# Fitting a nanobody to a glutamine amidotransferase domain

How can a binder cover exposed nonpolar side chains while satisfying the acids and backbone groups around them? That is the problem at this site on a glutamine amidotransferase domain-containing protein from flowering plants (Mesangiospermae), where aromatic rings and prolines lie among aspartates and glutamates. Every structure and outcome here is computed rather than measured.

Target sequence: MKVVVADSADEATRRSSRRYALLLAAQDSEYVLKAYGGYFNVFVSAFGGGECKEEEAWDMFRAVDGELPAAEALAGYDGFVISGSPHDAYADELWILRLCLLVRDLVAARKRVLGICFGHQVICRALGGRVGKARTGGWDIGIREVTMAPTLPPCGFLHGLPPYAKITECHQDEVWEAPEGADVLAWSDKTGVEMFCVGDRVLGIQGHPEYTGDILLSLIDRLASSDSITMSFAEAVKRQLEATGPDREFWLKLCKSFLKTEEA

Starting nanobody (VHH): QVQLQESGGGLVQPGGSLRLSCTASESVFRNSDIGWYRQISGKERELVARIRYVGGPADYSDSVKGRFTITRDNTKNTVYLQMNSLKRGDTAVYYCNARVLRRTRVEDIWGQGTQVTVSS

The predicted pose of the binder on its target:
Amino acid sequence: MKVVVADSADEATRRSSRRYALLLAAQDSEYVLKAYGGYFNVFVSAFGGGECKEEEAWDMFRAVDGELPAAEALAGYDGFVISGSPHDAYADELWILRLCLLVRDLVAARKRVLGICFGHQVICRALGGRVGKARTGGWDIGIREVTMAPTLPPCGFLHGLPPYAKITECHQDEVWEAPEGADVLAWSDKTGVEMFCVGDRVLGIQGHPEYTGDILLSLIDRLASSDSITMSFAEAVKRQLEATGPDREFWLKLCKSFLKTEEA
Amino acid sequence: QVQLQESGGGLVQPGGSLRLSCTASESVFRNSDIGWYRQISGKERELVARIRYVGGPADYSDSVKGRFTITRDNTKNTVYLQMNSLKRGDTAVYYCNARVLRRTRVEDIWGQGTQVTVSS
């Protein structure tokens, strides 16, 4: 659907607007609240906007607290984004199970669904794939180079992918096998499935396109202070971040293209 | 059967050189990133060098950068690790790994390992 700006003088002035939902799967950290006003603002800043100048709306649902859009409201959304989380996507907590059910409804309704980190894993689980602890063990934290698949499905948002790109990572779990009918789009040394799609309306990304360096640094500090990672590991990652950064512009453009591709 | 075949390990004096070879079956070689990992006694397996099937710069760990060179010969389905200026700290079992893309998953295939010993 093309976005049209119309003058106010007649009934033909109705214009289309795009509407997106963020399904927030984590509580806002103290740092992100203070620096950004919450993860909702981080996601809207990262994935909002684009080349189209028509109005765009974003709504937040705190999926981690059991808040999800009502079934009758789904038709009003053009796309859905599922955030990361410190929770395990394979756990049987009620809010996770309900999120999985929603994902199946969204896919059946052919809505665009983008999953980030935990969201990537939840989409995989909901559609019958397999998710678990990373096979190589331990954390994947820092800047990771991922390799793109040599042959890609014929999806517009995949046009012109580079052979590799660097992405911000912070996770211990991974997709072991994407759902039947999916295509793995990227992998890395540390994490097997880094990106997959199901047709042209479902996209999962294991890393964090939305993170800036300061957000990752704050997470490293918290993980080190809670003994989830060693201080020596934390320092090594921090040195890496001083020397290299992610291909953030590429990843943001990919996610925006996916969410905002018009129907053919 | 044998999907990766390693060779070239052995005993060498400090400052010496060795070349490791990893030959893959055609089906594995064509769709994989191939790398060398090593396991120093008492430590976890670590990346040494990796070369991608799509090309581009090879990756090296800092401890071997400038001394080791990884190359890919597509006509022989073989990846080589040229190890120069070897140090006693390079003593380890060296493993070839192929990370192979399947449609819905990524599969790791490991060689059996080859011992490299740097000793006078």
């Amino acid at each position: 659907m093309k976005v049209v700006v119309a003058d106010s003088a007649d009934e033909a002035t109705r214009r289309s607007s795009r509407r997106y939902a963020l399904l927030l799967a984590a509580q806002d950290s103290e740092y992100v609240l203070k620096a950004y006003g919450g993860y909702f603002n981080v996601f809207v800043s990262a994935f909002g906007g684009g080349e189209c100048k028509e109005e765009e709306a974003w709504d937040m649902f705190r999926a981690v607290d059991g808040e999800l859009p009502a079934a009758e409201a789904l038709a009003g959304y053009d796309g859905f984004v599922i955030s990361g989380s410190p929770h395990d996507a394979y756990a049987d907590e009620l809010w996770i199970l309900r999120l999985c059910l929603l994902v199946r409804d969204l896919v059946a309704a052919r809505k665009r669904v983008l999953g980030i980190c935990f969201g990537h894993q939840v989409i995989c689980r909901a559609l019958g794939g397999r998710v678990g602890k990373a096979r190589t063990g331990g954390w994947d934290i820092g800047i990771r180079e991922v390799t793109m698949a040599p042959t890609l499905p014929p999806c517009g948002f995949l046009h012109g992918l580079p052979p590799y790109a660097k992405i911000t990572e912070c996770h211990q779990d991974e997709v072991w096998e994407a759902p039947e009918g999916a295509d793995v789009l990227a992998w890395s040394d540390k994490t097997g499935v880094e990106m997959f799609c199901v047709g042209d309306r479902v996209l999962g990304i294991q890393g964090h396109p939305e993170y800036t360096g300061d957000i990752l640094l704050s997470l490293i500090d918290r993980l080190a202070s809670s003994d989830s990672i060693t201080m020596s590991f934390a320092e090594a990652v921090k040195r890496q971040l001083e020397a290299t950064g992610p291909d953030r512009e590429f990843w943001l453009k990919l996610c925006k293209s996916f969410l905002k591709t018009e129907e053919a | 059967q044998v999907q990766l075949q390693e060779s070239g390990g052995g005993l060498v004096q400090p400052g010496g050189s060795l070349r490791l070879s990893c030959t893959a079956s055609e089906s594995v070689f064509r769709n994989s990133d191939i790398g060398w990992y090593r396991q120093i006694s008492g430590k976890e397996r670590e990346l040494v060098a990796r070369i991608r099937y799509v090309g581009g710069p090879a990756d090296y760990s800092d401890s071997v950068k400038g001394r080791f060179t990884i190359t890919r010969d597509n006509t022989k389905n073989t990846v080589y690790l040229q190890m120069n200026s070897l140090k006693r700290g390079d003593t380890a079992v060296y493993y070839c790994n192929a990370r192979v893309l399947r449609r819905t998953r990524v599969e790791d295939i490991w060689g059996q390992g080859t011992q490299v010993t740097v000793s006078s």

Numbering is sequential along each chain and follows no antibody scheme. All residues named up to 120 are the binder's, and all higher ones are the target's.

In the starting model, the binder's CDR1 and CDR2 loops face the target around Glu145, Thr147 and Pro150, while CDR3 reaches across target Trp187 toward Glu177 and Asp183. Each candidate is built on the running best and compared with it.

Candidate 1. The replacements p.Leu101Tyr and p.Val106His alter CDR3, where Leu101 rests against target Ala149, Val184 and Trp187, and Val106 against Trp187 and Gly192. The prediction: a far worse binder, so the starting design stays. No reliable pose emerges. Larger, more polar rings may fit poorly around Trp187, but neither replacement is tested alone.

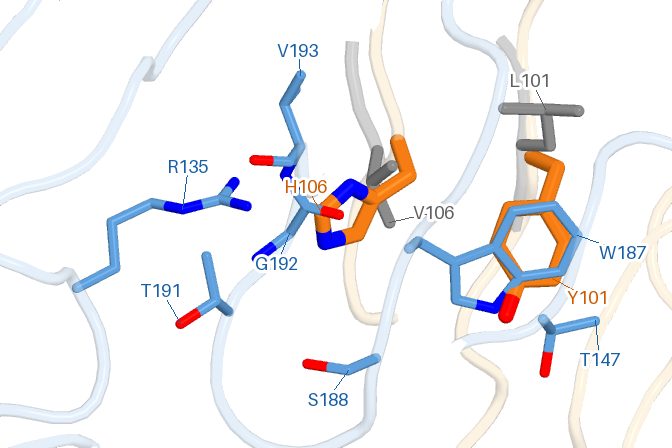
The replacements p.Leu101Tyr and p.Val106His are laid onto the earlier pose near target Trp187 and Gly192, with old side chains gray, new ones orange and target residues blue. Each close-up shows one of several predicted models, with close polar atoms joined by dashes; the description keeps to bonds found in a majority of the models.

Candidate 2. Here p.Arg52Lys changes a CDR2 residue salt-bridged to target Glu145, and p.Arg99Lys changes a CDR3 residue lying along target Trp187, Ser188 and Asp189. Interaction is predicted to be favoured, and this becomes the running best. Lys52 keeps the bridge and now leans on Glu145 and Tyr164, while Lys99 keeps its packing but loses the hydrogen bond to the Ser188 backbone. Added packing with charge preserved may explain the pair's gain.

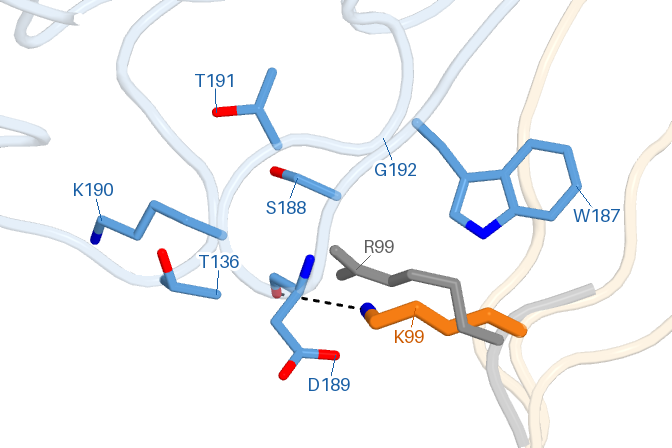
The replacement p.Arg99Lys is shown beside target Trp187, Ser188 and Asp189.

Candidate 3. In CDR1, p.Asn31Ile alters a contact with target Pro150, and p.Asp33Ser removes a carboxylate hydrogen-bonded to target Thr147 and Trp187. Modelled engagement likely fades, and both replacements are dropped. Ile31 only grazes Pro150, and Ser33 touches Trp187 without those bonds. Binder Tyr53 also loses its hold on target Met148 and Pro150, suggesting that the disturbance spreads into CDR2.

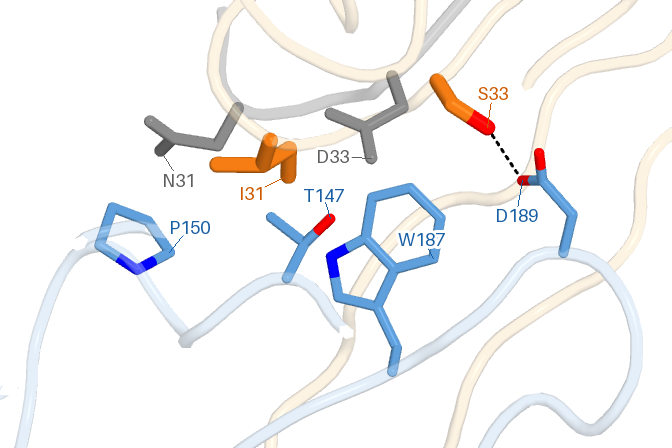
The replacements p.Asn31Ile and p.Asp33Ser appear with target Thr147, Pro150 and Trp187.

Candidate 4. With p.Leu101Asn, an amide replaces the leucine lying against target Ala149, Val184 and Trp187. Predicted affinity falls steeply relative to the running best, so leucine stays. The binder can no longer be placed with confidence. In this design, the amide may not repay the loss of nonpolar contact.

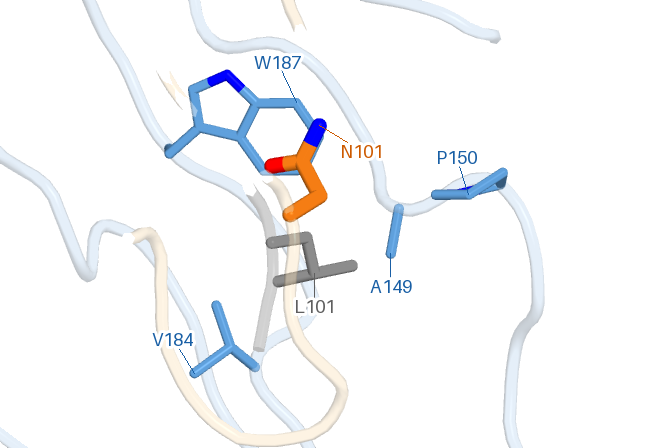
The replacement p.Leu101Asn is laid onto the earlier pose near target Ala149, Val184 and Trp187.

Candidate 5. The replacement p.Leu101Met offers the same target patch a longer, more flexible nonpolar chain. The computed result is a regression from the running best, and it is not kept. Met101 retains leucine's contacts and reaches target Ala186, but Trp187 loses its hydrogen bond with binder Asp33 and its packing with binder Tyr53. The neighbours' losses seem to outweigh the local gain.

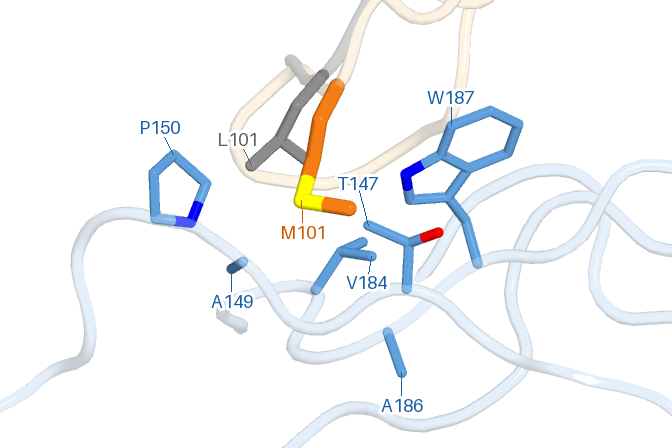
The replacement p.Leu101Met sits among target Ala149, Val184, Ala186 and Trp187.

Candidate 6. In CDR2, p.Arg50Gly removes the side chain paired with target Asp189, while in CDR3 p.Leu101Val shortens the one touching Ala149, Val184 and Trp187. The prediction: a far worse binder, leaving the running best unchanged. Gly50 makes no lasting contact, Val101 reaches only Trp187, and binder Lys99 loses its bond to the Asp189 backbone. Lost charge pairing and thinner packing could both contribute.

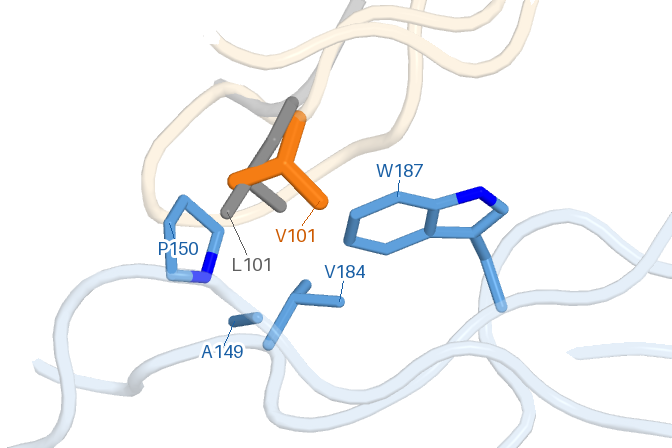
The replacement p.Leu101Val is shown with target Ala149, Val184 and Trp187.

Candidate 7. The CDR2 replacement p.Tyr53Arg exchanges a tyrosine that touches target Thr147, Pro150 and Trp187 and hydrogen-bonds to the Met148 backbone. Interaction is expected to be favoured, and Arg53 joins the running best. It keeps the Met148 and Pro150 contacts, while binder Asp33 switches its hydrogen bonding from Thr147 and Trp187 to target Tyr164. That rearrangement, or extra positive charge near an acidic site, may account for the gain.

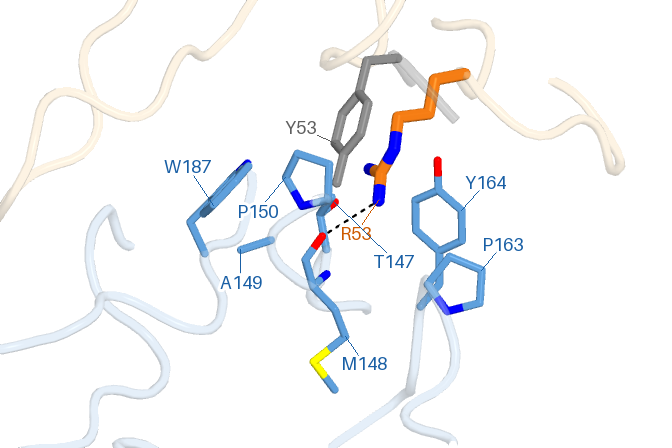
The replacement p.Tyr53Arg appears with target Met148, Pro150, Tyr164 and Trp187.

Candidate 8. In CDR3, p.Leu101Asn comes with p.Arg102Leu. Leu101 now touches target Val184 and Trp187, and Arg102 has no stable partner on the target. Modelled engagement likely intensifies, and both replacements are carried forward. Asn101 hydrogen-bonds to the Val184 backbone and still meets Trp187. Leu102 makes no lasting contact, but binder Arg103 gains a salt bridge to target Asp183 and a backbone bond to Val184. The contrast with candidate 4 suggests that asparagine depends on its setting, which now includes both Leu102 and Arg53.

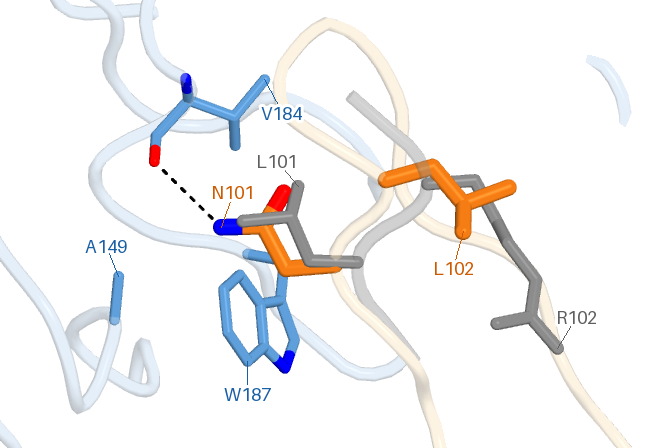
The replacements p.Leu101Asn and p.Arg102Leu are shown with target Ala149, Val184 and Trp187.

Candidate 9. The replacements p.Ser32Asn in CDR1 and p.Pro57Thr in CDR2 affect residues with no persistent target contact. Predicted affinity falls sharply relative to the running best, and neither is kept. There is no trustworthy pose, and the contacts do not explain the loss.

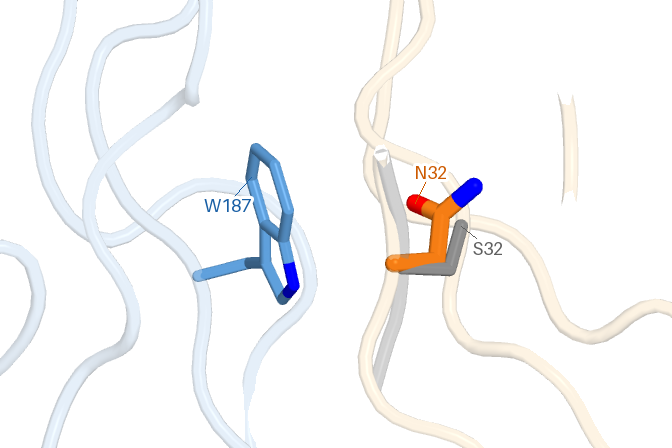
The replacement p.Ser32Asn is laid onto the earlier pose with target Trp187.

Candidate 10. Here p.Arg103Tyr and p.Thr104Ala alter CDR3. Arg103 pairs with target Asp183 and bonds to the Ala182 and Val184 backbones, while Thr104 bonds to target Glu177 and the Ala178 backbone. The computed result is a large regression, so the running best stands. No dependable pose is found, perhaps because neither new side chain complements these acids as the old ones do.

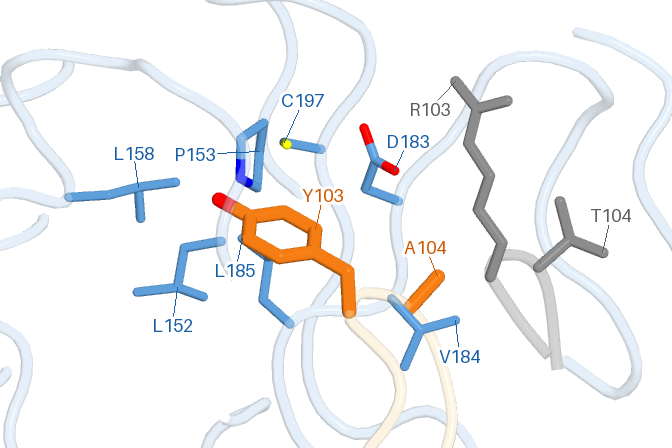
The replacements p.Arg103Tyr and p.Thr104Ala are laid onto the earlier pose near target Asp183 and Val184.

Candidate 11. The replacement p.Asp33Ser changes the CDR1 partner of target Tyr164, and p.Arg103Lys changes the CDR3 partner of Ala182, Asp183 and Val184. The prediction: a worse binder, which is set aside. Ser33 loses steady contact. Lys103 keeps the salt bridge and the Val184 backbone bond, but gives up the Ala182 bond and the packing against Asp183. Either position could be responsible.

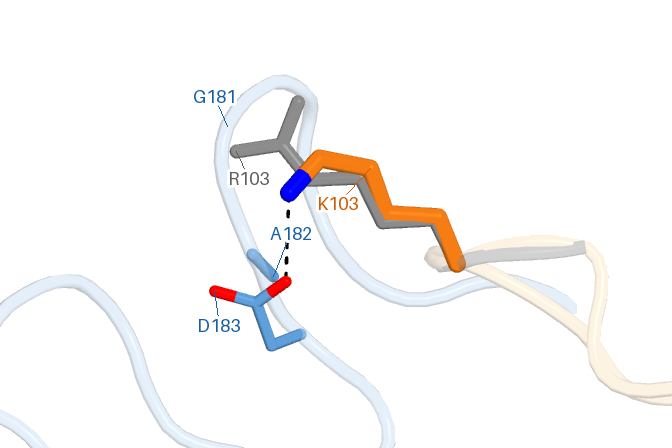
The replacement p.Arg103Lys appears beside target Gly181, Ala182 and Asp183.

Candidate 12. In CDR2, p.Lys52Arg restores arginine where lysine meets target Glu145 and Tyr164, and p.Pro57Thr replaces a proline without lasting target contact. Interaction is predicted to be favoured, making this the running best. Arg52 keeps lysine's contacts, and Thr57 finds no steady partner. Binder Val54 gains a backbone hydrogen bond to Tyr164, while Arg53 leaves target Pro150. The loop may settle differently, though neither replacement can claim the credit alone.

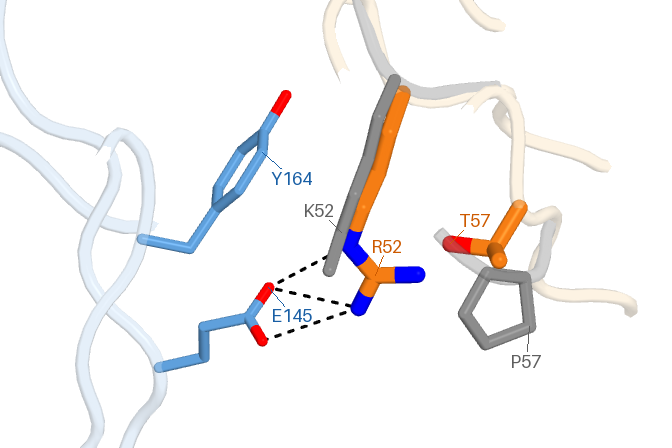
The replacements p.Lys52Arg and p.Pro57Thr are shown with target Glu145 and Tyr164.

Candidate 13. The replacements p.Arg50Gln and p.Arg53Tyr remove charges from CDR2, where Arg50 pairs with target Asp189 and Arg53 now makes a backbone hydrogen bond to Tyr164. Modelled engagement likely fades greatly, so both arginines stay. The pose is too uncertain to read. As in candidate 6, loss of the Asp189 salt bridge is a plausible contributor.

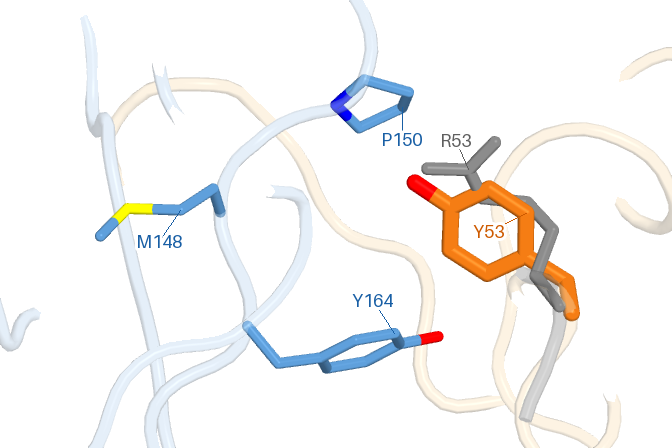
The replacement p.Arg53Tyr is laid onto the earlier pose near target Met148, Pro150 and Tyr164.

Candidate 14. In CDR3, p.Arg103Trp replaces the partner of target Asp183 and Val184, and p.Val106Met lengthens the side chain against Trp187 and Gly192. Predicted affinity falls far below that of the running best, and the pair is dropped. Trp103 keeps the backbone bond but cannot form the salt bridge. Met106 adds contact with Val184, while binder Lys99 comes off Trp187. The extra nonpolar bulk apparently cannot offset these losses.

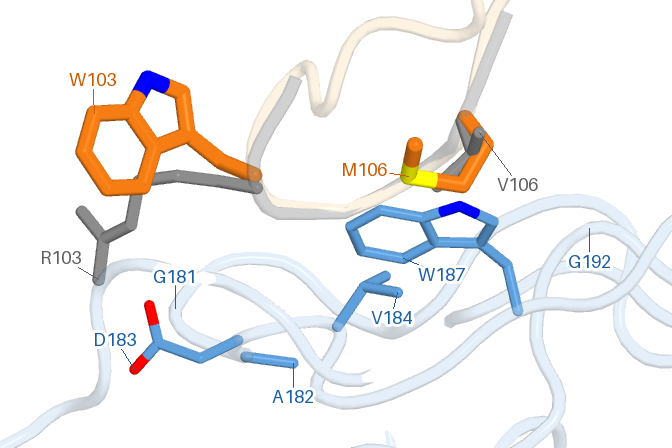
The replacements p.Arg103Trp and p.Val106Met appear with target Asp183, Val184, Trp187 and Gly192.

Candidate 15. The replacement p.Arg52Asp reverses the CDR2 charge beside target Glu145 and Tyr164, and p.Val106His changes the CDR3 contact with Trp187 and Gly192. The computed result is a large regression from the running best, and neither is kept. No convincing pose results. Repulsion from Glu145 is plausible, as is a poor fit for histidine, which candidate 1 also carries.

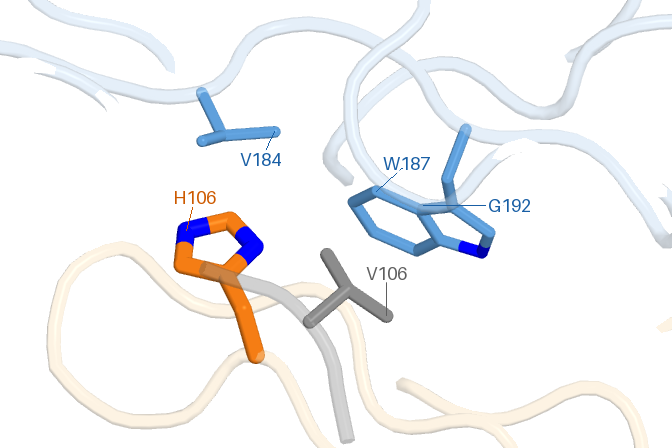
The replacement p.Val106His is laid onto the earlier pose near target Val184, Trp187 and Gly192.

The best design overall is candidate 12, with a confidently modelled interface and far better predicted binding than the start. It carries p.Tyr53Arg, p.Pro57Thr, p.Arg99Lys, p.Leu101Asn and p.Arg102Leu.

Final sequence: QVQLQESGGGLVQPGGSLRLSCTASESVFRNSDIGWYRQISGKERELVARIRRVGGTADYSDSVKGRFTITRDNTKNTVYLQMNSLKRGDTAVYYCNAKVNLRTRVEDIWGQGTQVTVSS

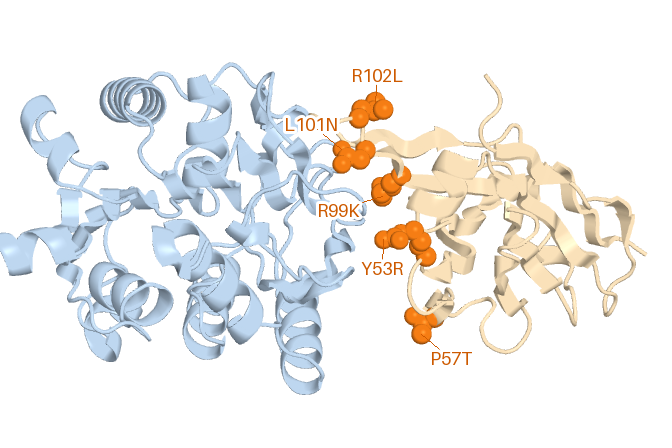
The whole final complex is shown with the target pale blue, the binder pale orange and side chains that differ from the start as orange spheres.

The predictions favour a binder that meets this target's acids with positive side chains: Arg50 at Asp189, arginine or lysine at position 52 for Glu145, Arg103 at Asp183 and Arg105 at Glu177. Arginine is also preferred to tyrosine at binder position 53. Target Trp187 is covered by binder Lys99, Asn101 and a compact, nonpolar Val106. At position 101, leucine fares better than methionine, and asparagine is favoured only in designs that also hold Leu102 and Arg53. Hydrogen bonds complete the fit, joining binder Asp33, Arg53 and Val54 to target Tyr164, Asn101 and Arg103 to the Val184 backbone, and Thr104 to Glu177 and Ala178.

The predictions disfavour designs that lose positive charge at binder position 50, 52 or 103, put serine at 33, or enlarge 101 or 106. Most of these warnings come from paired replacements, so they apply more firmly to the combinations than to any single residue.